A helical minibinder against mannose-1-phosphate guanylyltransferase 1

A tyrosine stood out on the target surface, set on a strand among valines, isoleucines and a leucine, with a proline-rich loop nearby. The target was mannose-1-phosphate guanylyltransferase 1, possibly a single domain of it, and the binder was a 70-residue design with two helices. All structures and binding changes described here came from computation, and none was observed in an experiment.

Target sequence: MAEAKQKMRATYPEPRKEPPEPLTVEKPWGRFIQYVLNEPVTVKILEVKAGEQTSLQSHRHRSELWVALDDGACVEIEGRILRPQPMEMVFIPQGAKHRLIGEDKTYRVLEISFGYFDEDDIIRYEDKYGRIS

Starting binder sequence: HEEEEEEEEAEENERAYAILAAIAAALEALLEALREEGNEEEEELQRALEYILWALRRIMRDLREEMQQQ

Predicted complex (target, then binder):
């Protein structure tokens, strides 16, 4: 029992001695800047360009909290459209279909993810840019 | 006007910074309270909060540097 709990925590890399370096990933809809990955949270800034959108996707093994940092944020979650104002939060439950939509403004969202990242965990349902899972 | 766009961008970055700072301050207070309790079952939560705070502080530093590039 206790050994299994310790081993589950030990399957992650040992704690870093220094802060991780941010990783910027360019996308057709904008970019994200990843500050922390699987420790055991993931923290990113998502920048969504006006007129663009992320894929409609879900995650089997994580949930996400999005905090709007700018005006113009537009969130689709399970078919509902929300337009959080700056500082307002949207919680994405595990398994929920979601995307960010750029309307007339480019905006930034803080994303805090709980659970673990696995590239095979993403299910894409719609993708404006032809990136089909 | 170009001057209006620059002022709007500066205001947006200042607001984003203030939002991040408020979140960081709340998480710092929570982390301090958890550490005072000393509950070992909360070690994973404490570690997660430490990493979130490191990310927030780095994001805030990057924003501050961007705002100083005028």
């Amino acid at each position: 029992m206790a050994e299994a709990k310790q081993k589950m925590r030990a399957t992650y890399p040992e704690p870093r001695k220094e802060p991780p370096e941010p990783l910027t990933v360019e996308k057709p809809w904008g970019r994200f800047i990843q500050y922390v990955l699987n420790e055991p949270v993931t923290v990113k800034i998502l920048e969504v360009k006006a007129g663009e959108q992320t894929s409609l996707q879900s995650h089997r093994h994580r949930s996400e909290l999005w905090v709007a940092l700018d005006d113009g944020a537009c969130v689709e979650i399970e078919g509902r459209i929300l337009r959080p104002q700056p500082m307002e939060m949207v919680f994405i439950p595990q398994g929920a279909k979601h995307r960010l939509i750029g309307e007339d403004k480019t905006y930034r969202v803080l994303e805090i993810s709980f659970g673990y990242f696995d590239e095979d965990d993403i299910i894409r349902y719609e993708d404006k840019y032809g990136r089909i899972s | 006007h170009e001057e209006e766009e620059e002022e709007e961008e500066a205001e947006e970055n200042e607001r984003a910074y203030a939002i991040l700072a408020a979140i960081a301050a709340a998480l710092e207070a929570l982390l301090e309270a958890l550490r005072e309790e000393g509950n070992e079952e909360e070690e994973e939560l404490q570690r997660a909060l430490e990493y979130i705070l490191w990310a927030l502080r780095r994001i805030m530093r990057d924003l501050r540097e961007e705002m100083q590039q005028q």

The binder's first helix lay against the target's V67, L69, P86 and M87, near the acidic D70 and D71. Its second helix crossed the strands bearing the target's Y35, V36, V43 and I45 and reached the loop from R16 to P22. Each step was made on the best design so far and compared with it.

The first step was R58->G, in the second helix. The arginine formed a salt bridge with the target's E21 and rested against its P22 and Y35. With this edit, the target was predicted to find the binder a looser partner. The variant could not be placed with confidence and was dropped. Glycine probably cost both the side-chain contacts and some helix stability.

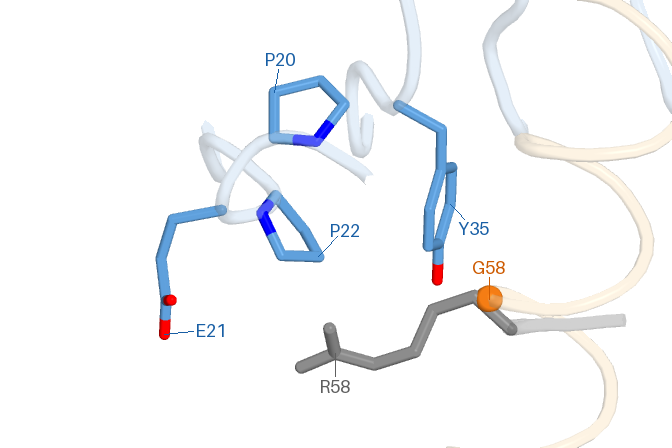
R58->G near the target's E21, P22 and Y35, with the old side chain gray, the new one orange and target residues blue, as in all close-ups. Here and below, any dashes link polar atoms that lie close in one sampled model; the description keeps to bonds found in a majority of the models.

Next came A48->G, at a second-helix alanine that only grazed the target's E39, P40 and V41. Following this edit, the modelled complex showed impaired binding. No reliable pose emerged, and alanine stayed. With so little contact to lose, the likelier cause was glycine's flexibility, which makes a helix more costly to form.

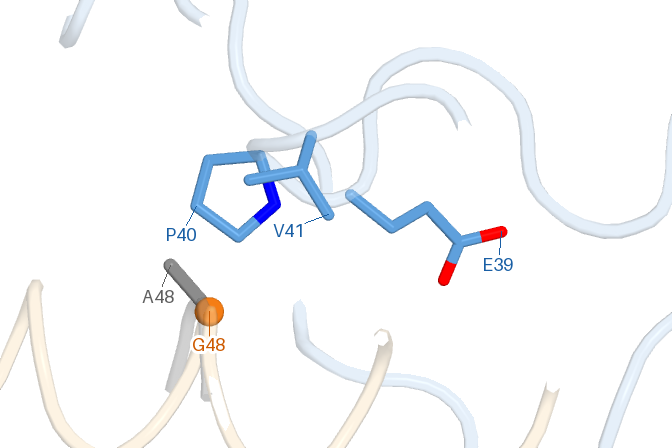
A48->G beside the target's E39, P40 and V41.

The third step was Y51->W, also in the second helix. The tyrosine lay against the target's V36 and E39 and made hydrogen bonds to E39 and the backbone of R16. After the edit, the binder was expected to bind far more tightly. Tryptophan gave up those hydrogen bonds but spread across the target's R16, P19, P20, V36 and E39, while the binder's W54 gained contact with V36. Proline rings stack well against aromatic faces, so the broader ring probably suited this loop better. This became the best design so far.

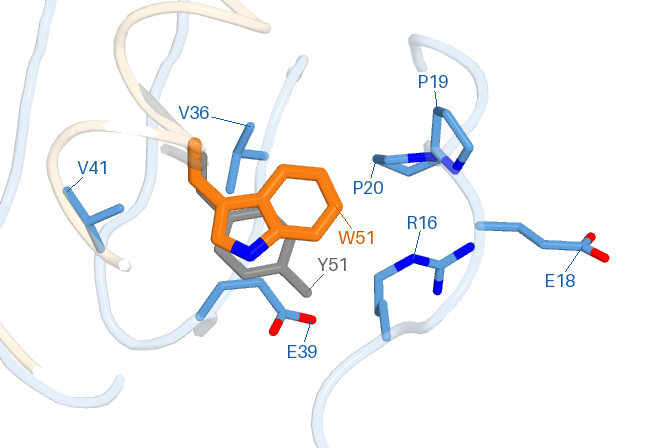
Y51->W among the target's R16, P19, P20, V36 and E39.

D62->N changed a second-helix aspartate that was hydrogen-bonded to the target's Y35. The prediction was that the target would find this variant a looser partner. Asparagine kept the hydrogen bond, so the contacts did not explain the loss, though a charged carboxylate may accept that bond more strongly than a neutral amide. The edit was not kept.

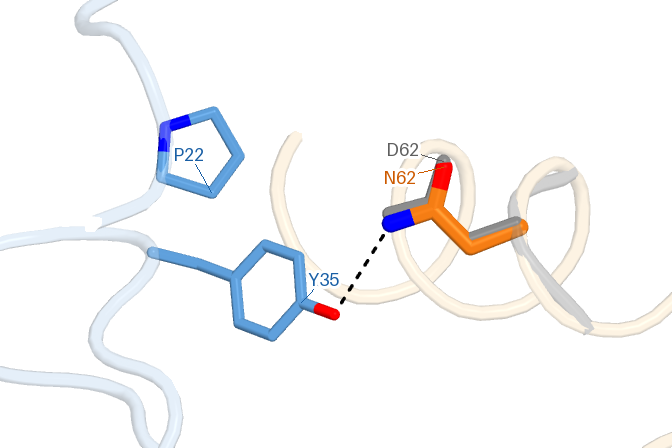
D62->N with the target's Y35 and P22.

A22->P altered a first-helix alanine that just brushed the target's M87. The computed complex then showed severely impaired binding. Proline still brushed M87, but the binder's R15 lost its hold on the target's D71 and P86, and the binder's I23 lost V67. Proline cannot donate a backbone hydrogen bond and probably distorted the helix, displacing residues on either side. Alanine remained.

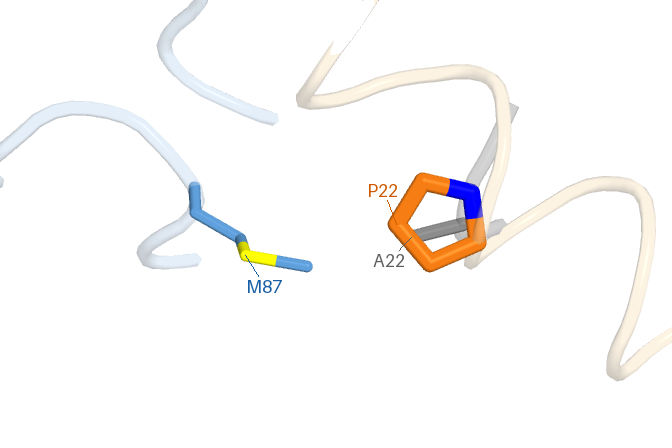
The binder's A22->P next to the target's M87.

The sixth step combined A22->W + L56->Y + I59->W. The alanine was the one beside the target's M87, while in the second helix L56 met the target's L110 and I59 met its Y35 and I45. This binder was predicted to bind far less tightly. It had no dependable pose and was discarded. Three large rings may have overfilled the interface, but no single edit could be blamed.

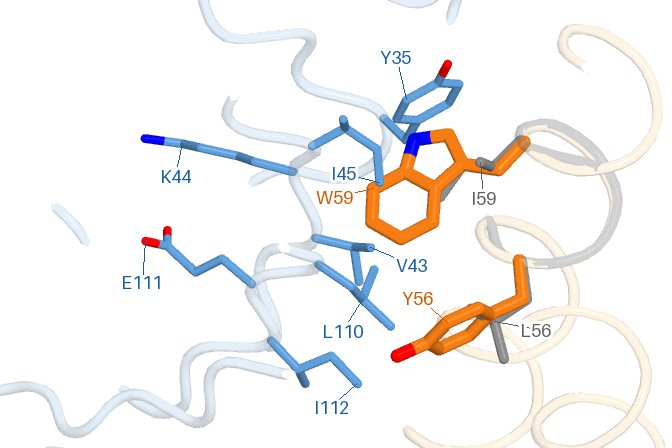
I59->W and L56->Y, laid onto the earlier pose, near the target's Y35, I45 and L110.

D62->E returned to the aspartate bonded to the target's Y35. The target was expected to find this an essentially unchanged partner. Glutamate kept the hydrogen bond and also leaned against Y35, while the binder's L20 lost contact with the target's L69. Together with the asparagine result, this suggested that charge mattered more than length here. Aspartate was retained.

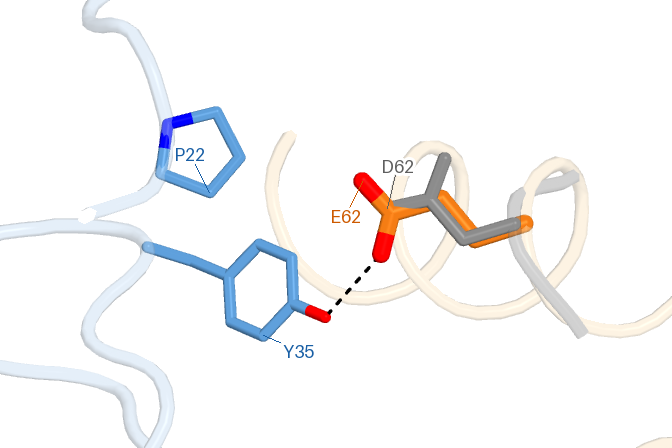
D62->E with the target's Y35 and P22.

A55->N replaced a second-helix alanine that sat against the target's V43. Following this edit, the complex showed greatly impaired binding in the prediction. Its arrangement was uncertain, and the edit was dropped. A larger, polar amide probably found neither room nor hydrogen-bond partners against the valine.

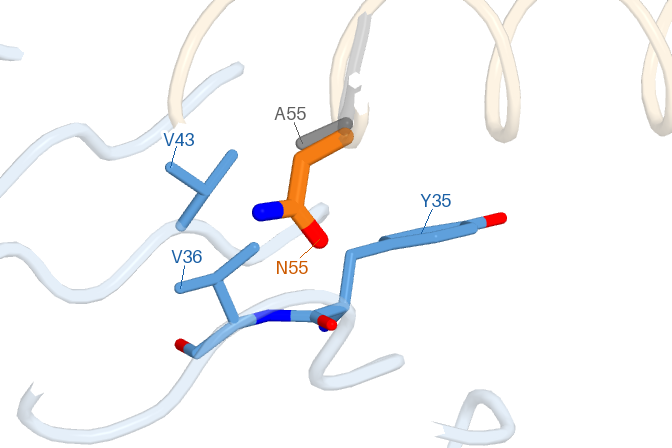
A55->N, laid onto the earlier pose, facing the target's Y35, V36 and V43.

R58->F revisited the arginine that paired with the target's E21 and touched its P22 and Y35. The resulting binder was computed to bind less tightly. Phenylalanine preserved the contacts with P22 and Y35 but could not form the salt bridge. Since glycine had also fared worse, a long, positive side chain seemed to suit this spot, and arginine stayed.

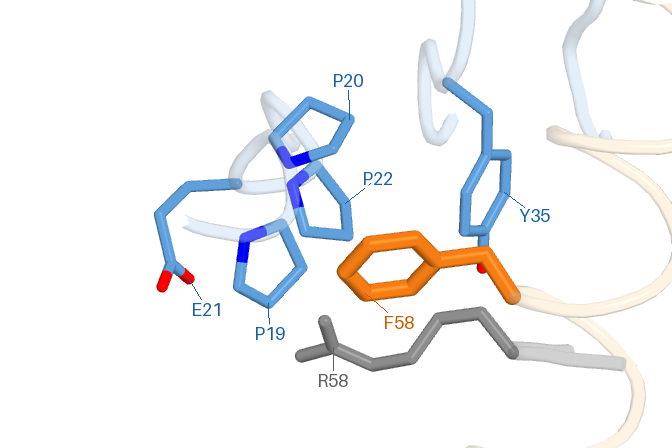
R58->F beside the target's E21, P22 and Y35.

The tenth step was E12->F + A55->G + I59->L. In the first helix, E12 sat near the like-charged D70 of the target. The binder's A55 met the target's V43, and I59 met its Y35 and I45. With these edits, the target was predicted to find a much looser partner. No trustworthy pose resulted, and the set was rejected. Glycine may have left a gap and loosened the helix, but its effect could not be separated from the others.

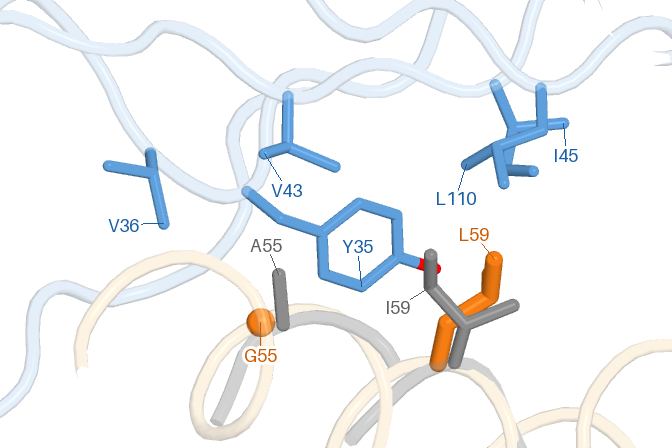
I59->L and A55->G, laid onto the earlier pose, near the target's Y35, V43 and I45.

L20->F + W51->Y + L56->W followed. The binder's L20, in the first helix, touched the target's L69, its W51 covered the proline-rich loop along with V36 and E39, and its L56 touched L110. The modelled complex showed badly impaired binding. It lacked a convincing pose and was set aside. Restoring tyrosine undid the earlier gain, which could account for much of the loss, and the bulkier replacements for leucine may have added crowding.

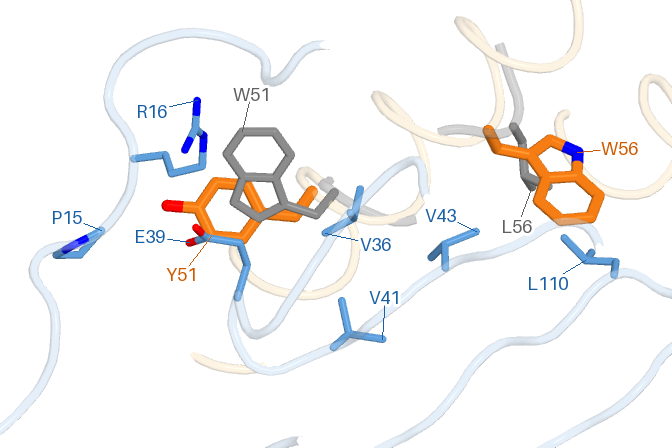
W51->Y and L56->W, laid onto the earlier pose, with the target's R16, V36, E39 and L110.

The twelfth step was L20->N + A48->I + L63->V. The binder's L20 rested on the target's L69, while A48 and the second-helix L63 lightly touched its V41 and R108, respectively. This binder was expected to bind far less tightly. Its position on the target was unresolved, and it was dropped. A polar group facing leucine was one plausible cause, and the lower helix preference of the new residues was another.

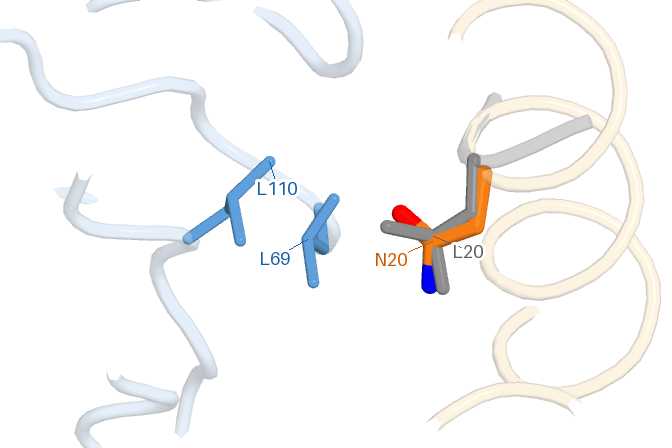
L20->N, laid onto the earlier pose, near the target's L69 and L110.

R15->K changed a first-helix arginine that formed a salt bridge with the target's D71 and lay against its P86. The target was predicted to find the lysine variant a looser partner. Lysine made no lasting contact, so positive charge alone was apparently not enough. Arginine, whose flat end group offers several hydrogen-bond donors, was kept.

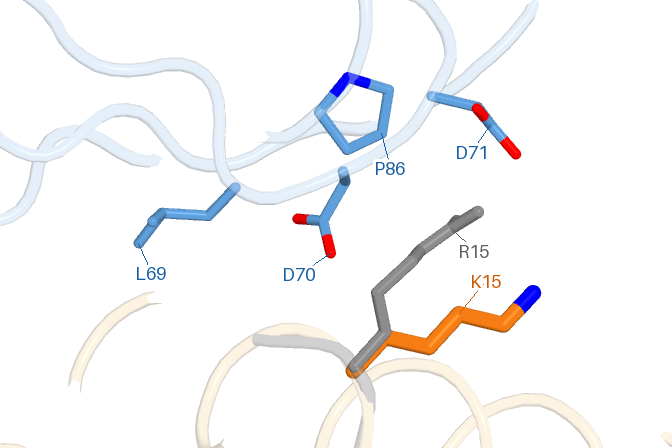
R15->K near the target's D71 and P86.

Next was E12->K + A25->G + Q68->E. The binder's E12 was the glutamate near the target's D70, whereas A25 in the first helix and Q68 in the second had no persistent target contact. Following these edits, the computed complex showed improved binding. K12 settled against D70, and the other two positions still made no steady contact. Relief of charge repulsion was the likeliest explanation, although no variant isolated it. All three edits were carried forward in the best design so far.

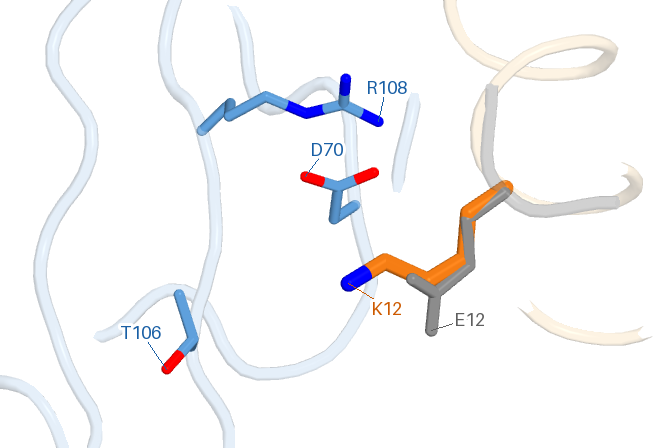
E12->K with the target's D70, T106 and R108.

E44->L altered a second-helix glutamate that had no stable contact with the target. The binder was predicted to bind about as tightly as the best design so far. Leucine reached the target's M8, and the binder's R47 gained contact with the target's P40. These peripheral contacts apparently added little, and the edit was not adopted.

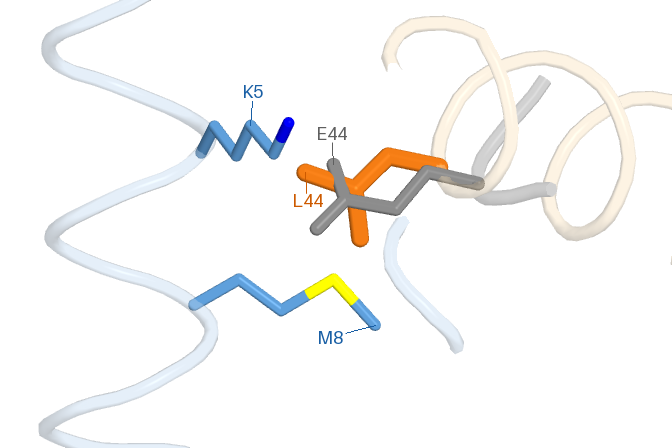
E44->L near the target's K5 and M8.

The sixteenth step was R15->N + I19->F + E44->W. The binder's R15 engaged the target's D71 and P86, its first-helix I19 nestled against L69, P86 and M87, and its E44 had no steady partner. The target was expected to find this variant a looser partner. N15 held no contact, and F19 traded P86 for V67. The binder's W44, R47 and A48 met the target's P40, but its L20 and I23 lost L69 and V67. Losses along the first helix probably outweighed the gains at the edge, and the set was discarded.

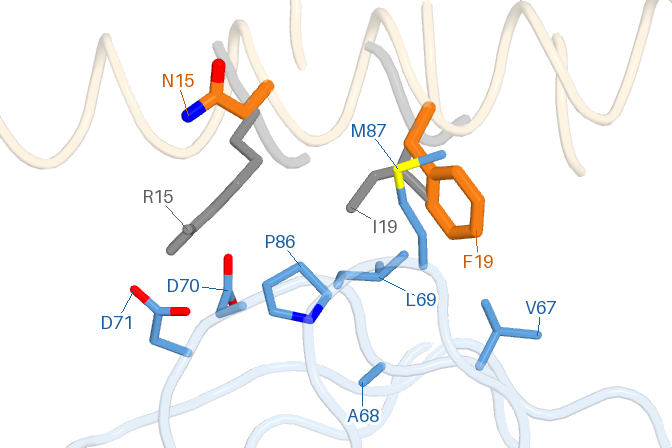
I19->F and R15->N among the target's V67, L69, D71, P86 and M87.

E32->D + E40->P + A48->S came next. Neither E32 in the binder's first helix nor E40 in its loop held the target, and A48 only skimmed the target's V41. The modelled complex showed roughly unchanged binding. The first two positions stayed out of steady contact, while serine grazed the target's E39, P40 and V41. A small side chain seemed acceptable there, and proline appeared easier to accommodate in a loop than within a helix. None of these edits was kept.

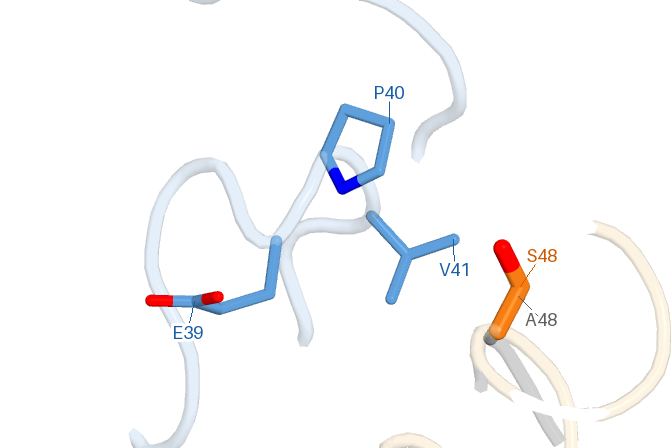
A48->S beside the target's E39, P40 and V41.

R15->Q again replaced the arginine engaged with the target's D71 and P86. This binder was computed to bind about as tightly as the best design so far. Glutamine lost the salt bridge but kept the P86 contact and hydrogen-bonded to the backbone of the target's L69. Set beside lysine, this suggested that a well-placed polar contact mattered more than charge itself. Arginine remained.

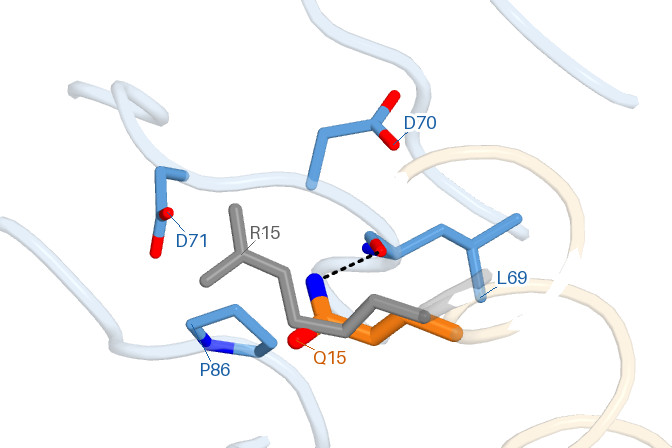
R15->Q with the target's L69, D71 and P86.

The best design overall was the one from step fourteen, carrying Y51->W + E12->K + A25->G + Q68->E. It was predicted to bind far better than the start, with a confidently modelled interface.

Final binder sequence: HEEEEEEEEAEKNERAYAILAAIAGALEALLEALREEGNEEEEELQRALEWILWALRRIMRDLREEMEQQ

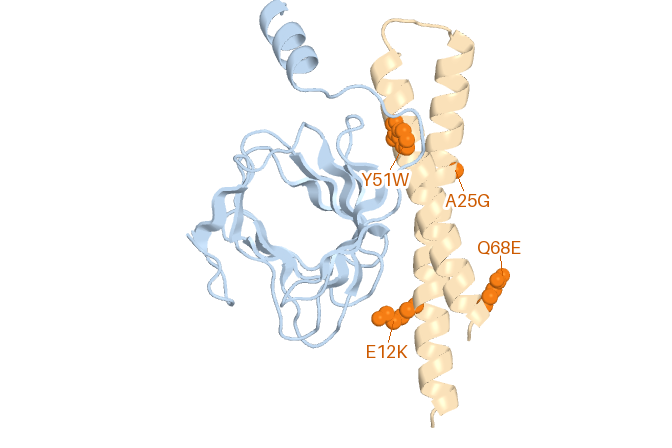
The final complex, with the target pale blue, the binder pale orange and the side chains that differ from the start as orange spheres.

The predictions favored a broad aromatic ring at binder position 51, where tryptophan met the target's proline-rich loop and V36 alongside the binder's W54. They favored alanine at 55 against the target's V43, a small residue other than glycine at 48, and an acidic side chain at 62 for Y35. Arginine was preferred at 58 beside the target's P22 and Y35, although its salt bridge to E21 was not evident in the final model. The binder's I19, L20, I23, I52, L56 and I59 supplied the aliphatic contacts. Every variant that changed any of them fared worse, but always with several edits at once, and I23 and I52 were never varied.

Near the target's D70 and D71, the predictions favored arginine or glutamine at binder position 15 and, less certainly, lysine in place of glutamate at 12. They weighed against proline inside the first helix, glycine at 48 or 58, a larger polar group at 55 and several bulky rings introduced together. Extra contacts at the rim, around position 44, brought no predicted gain.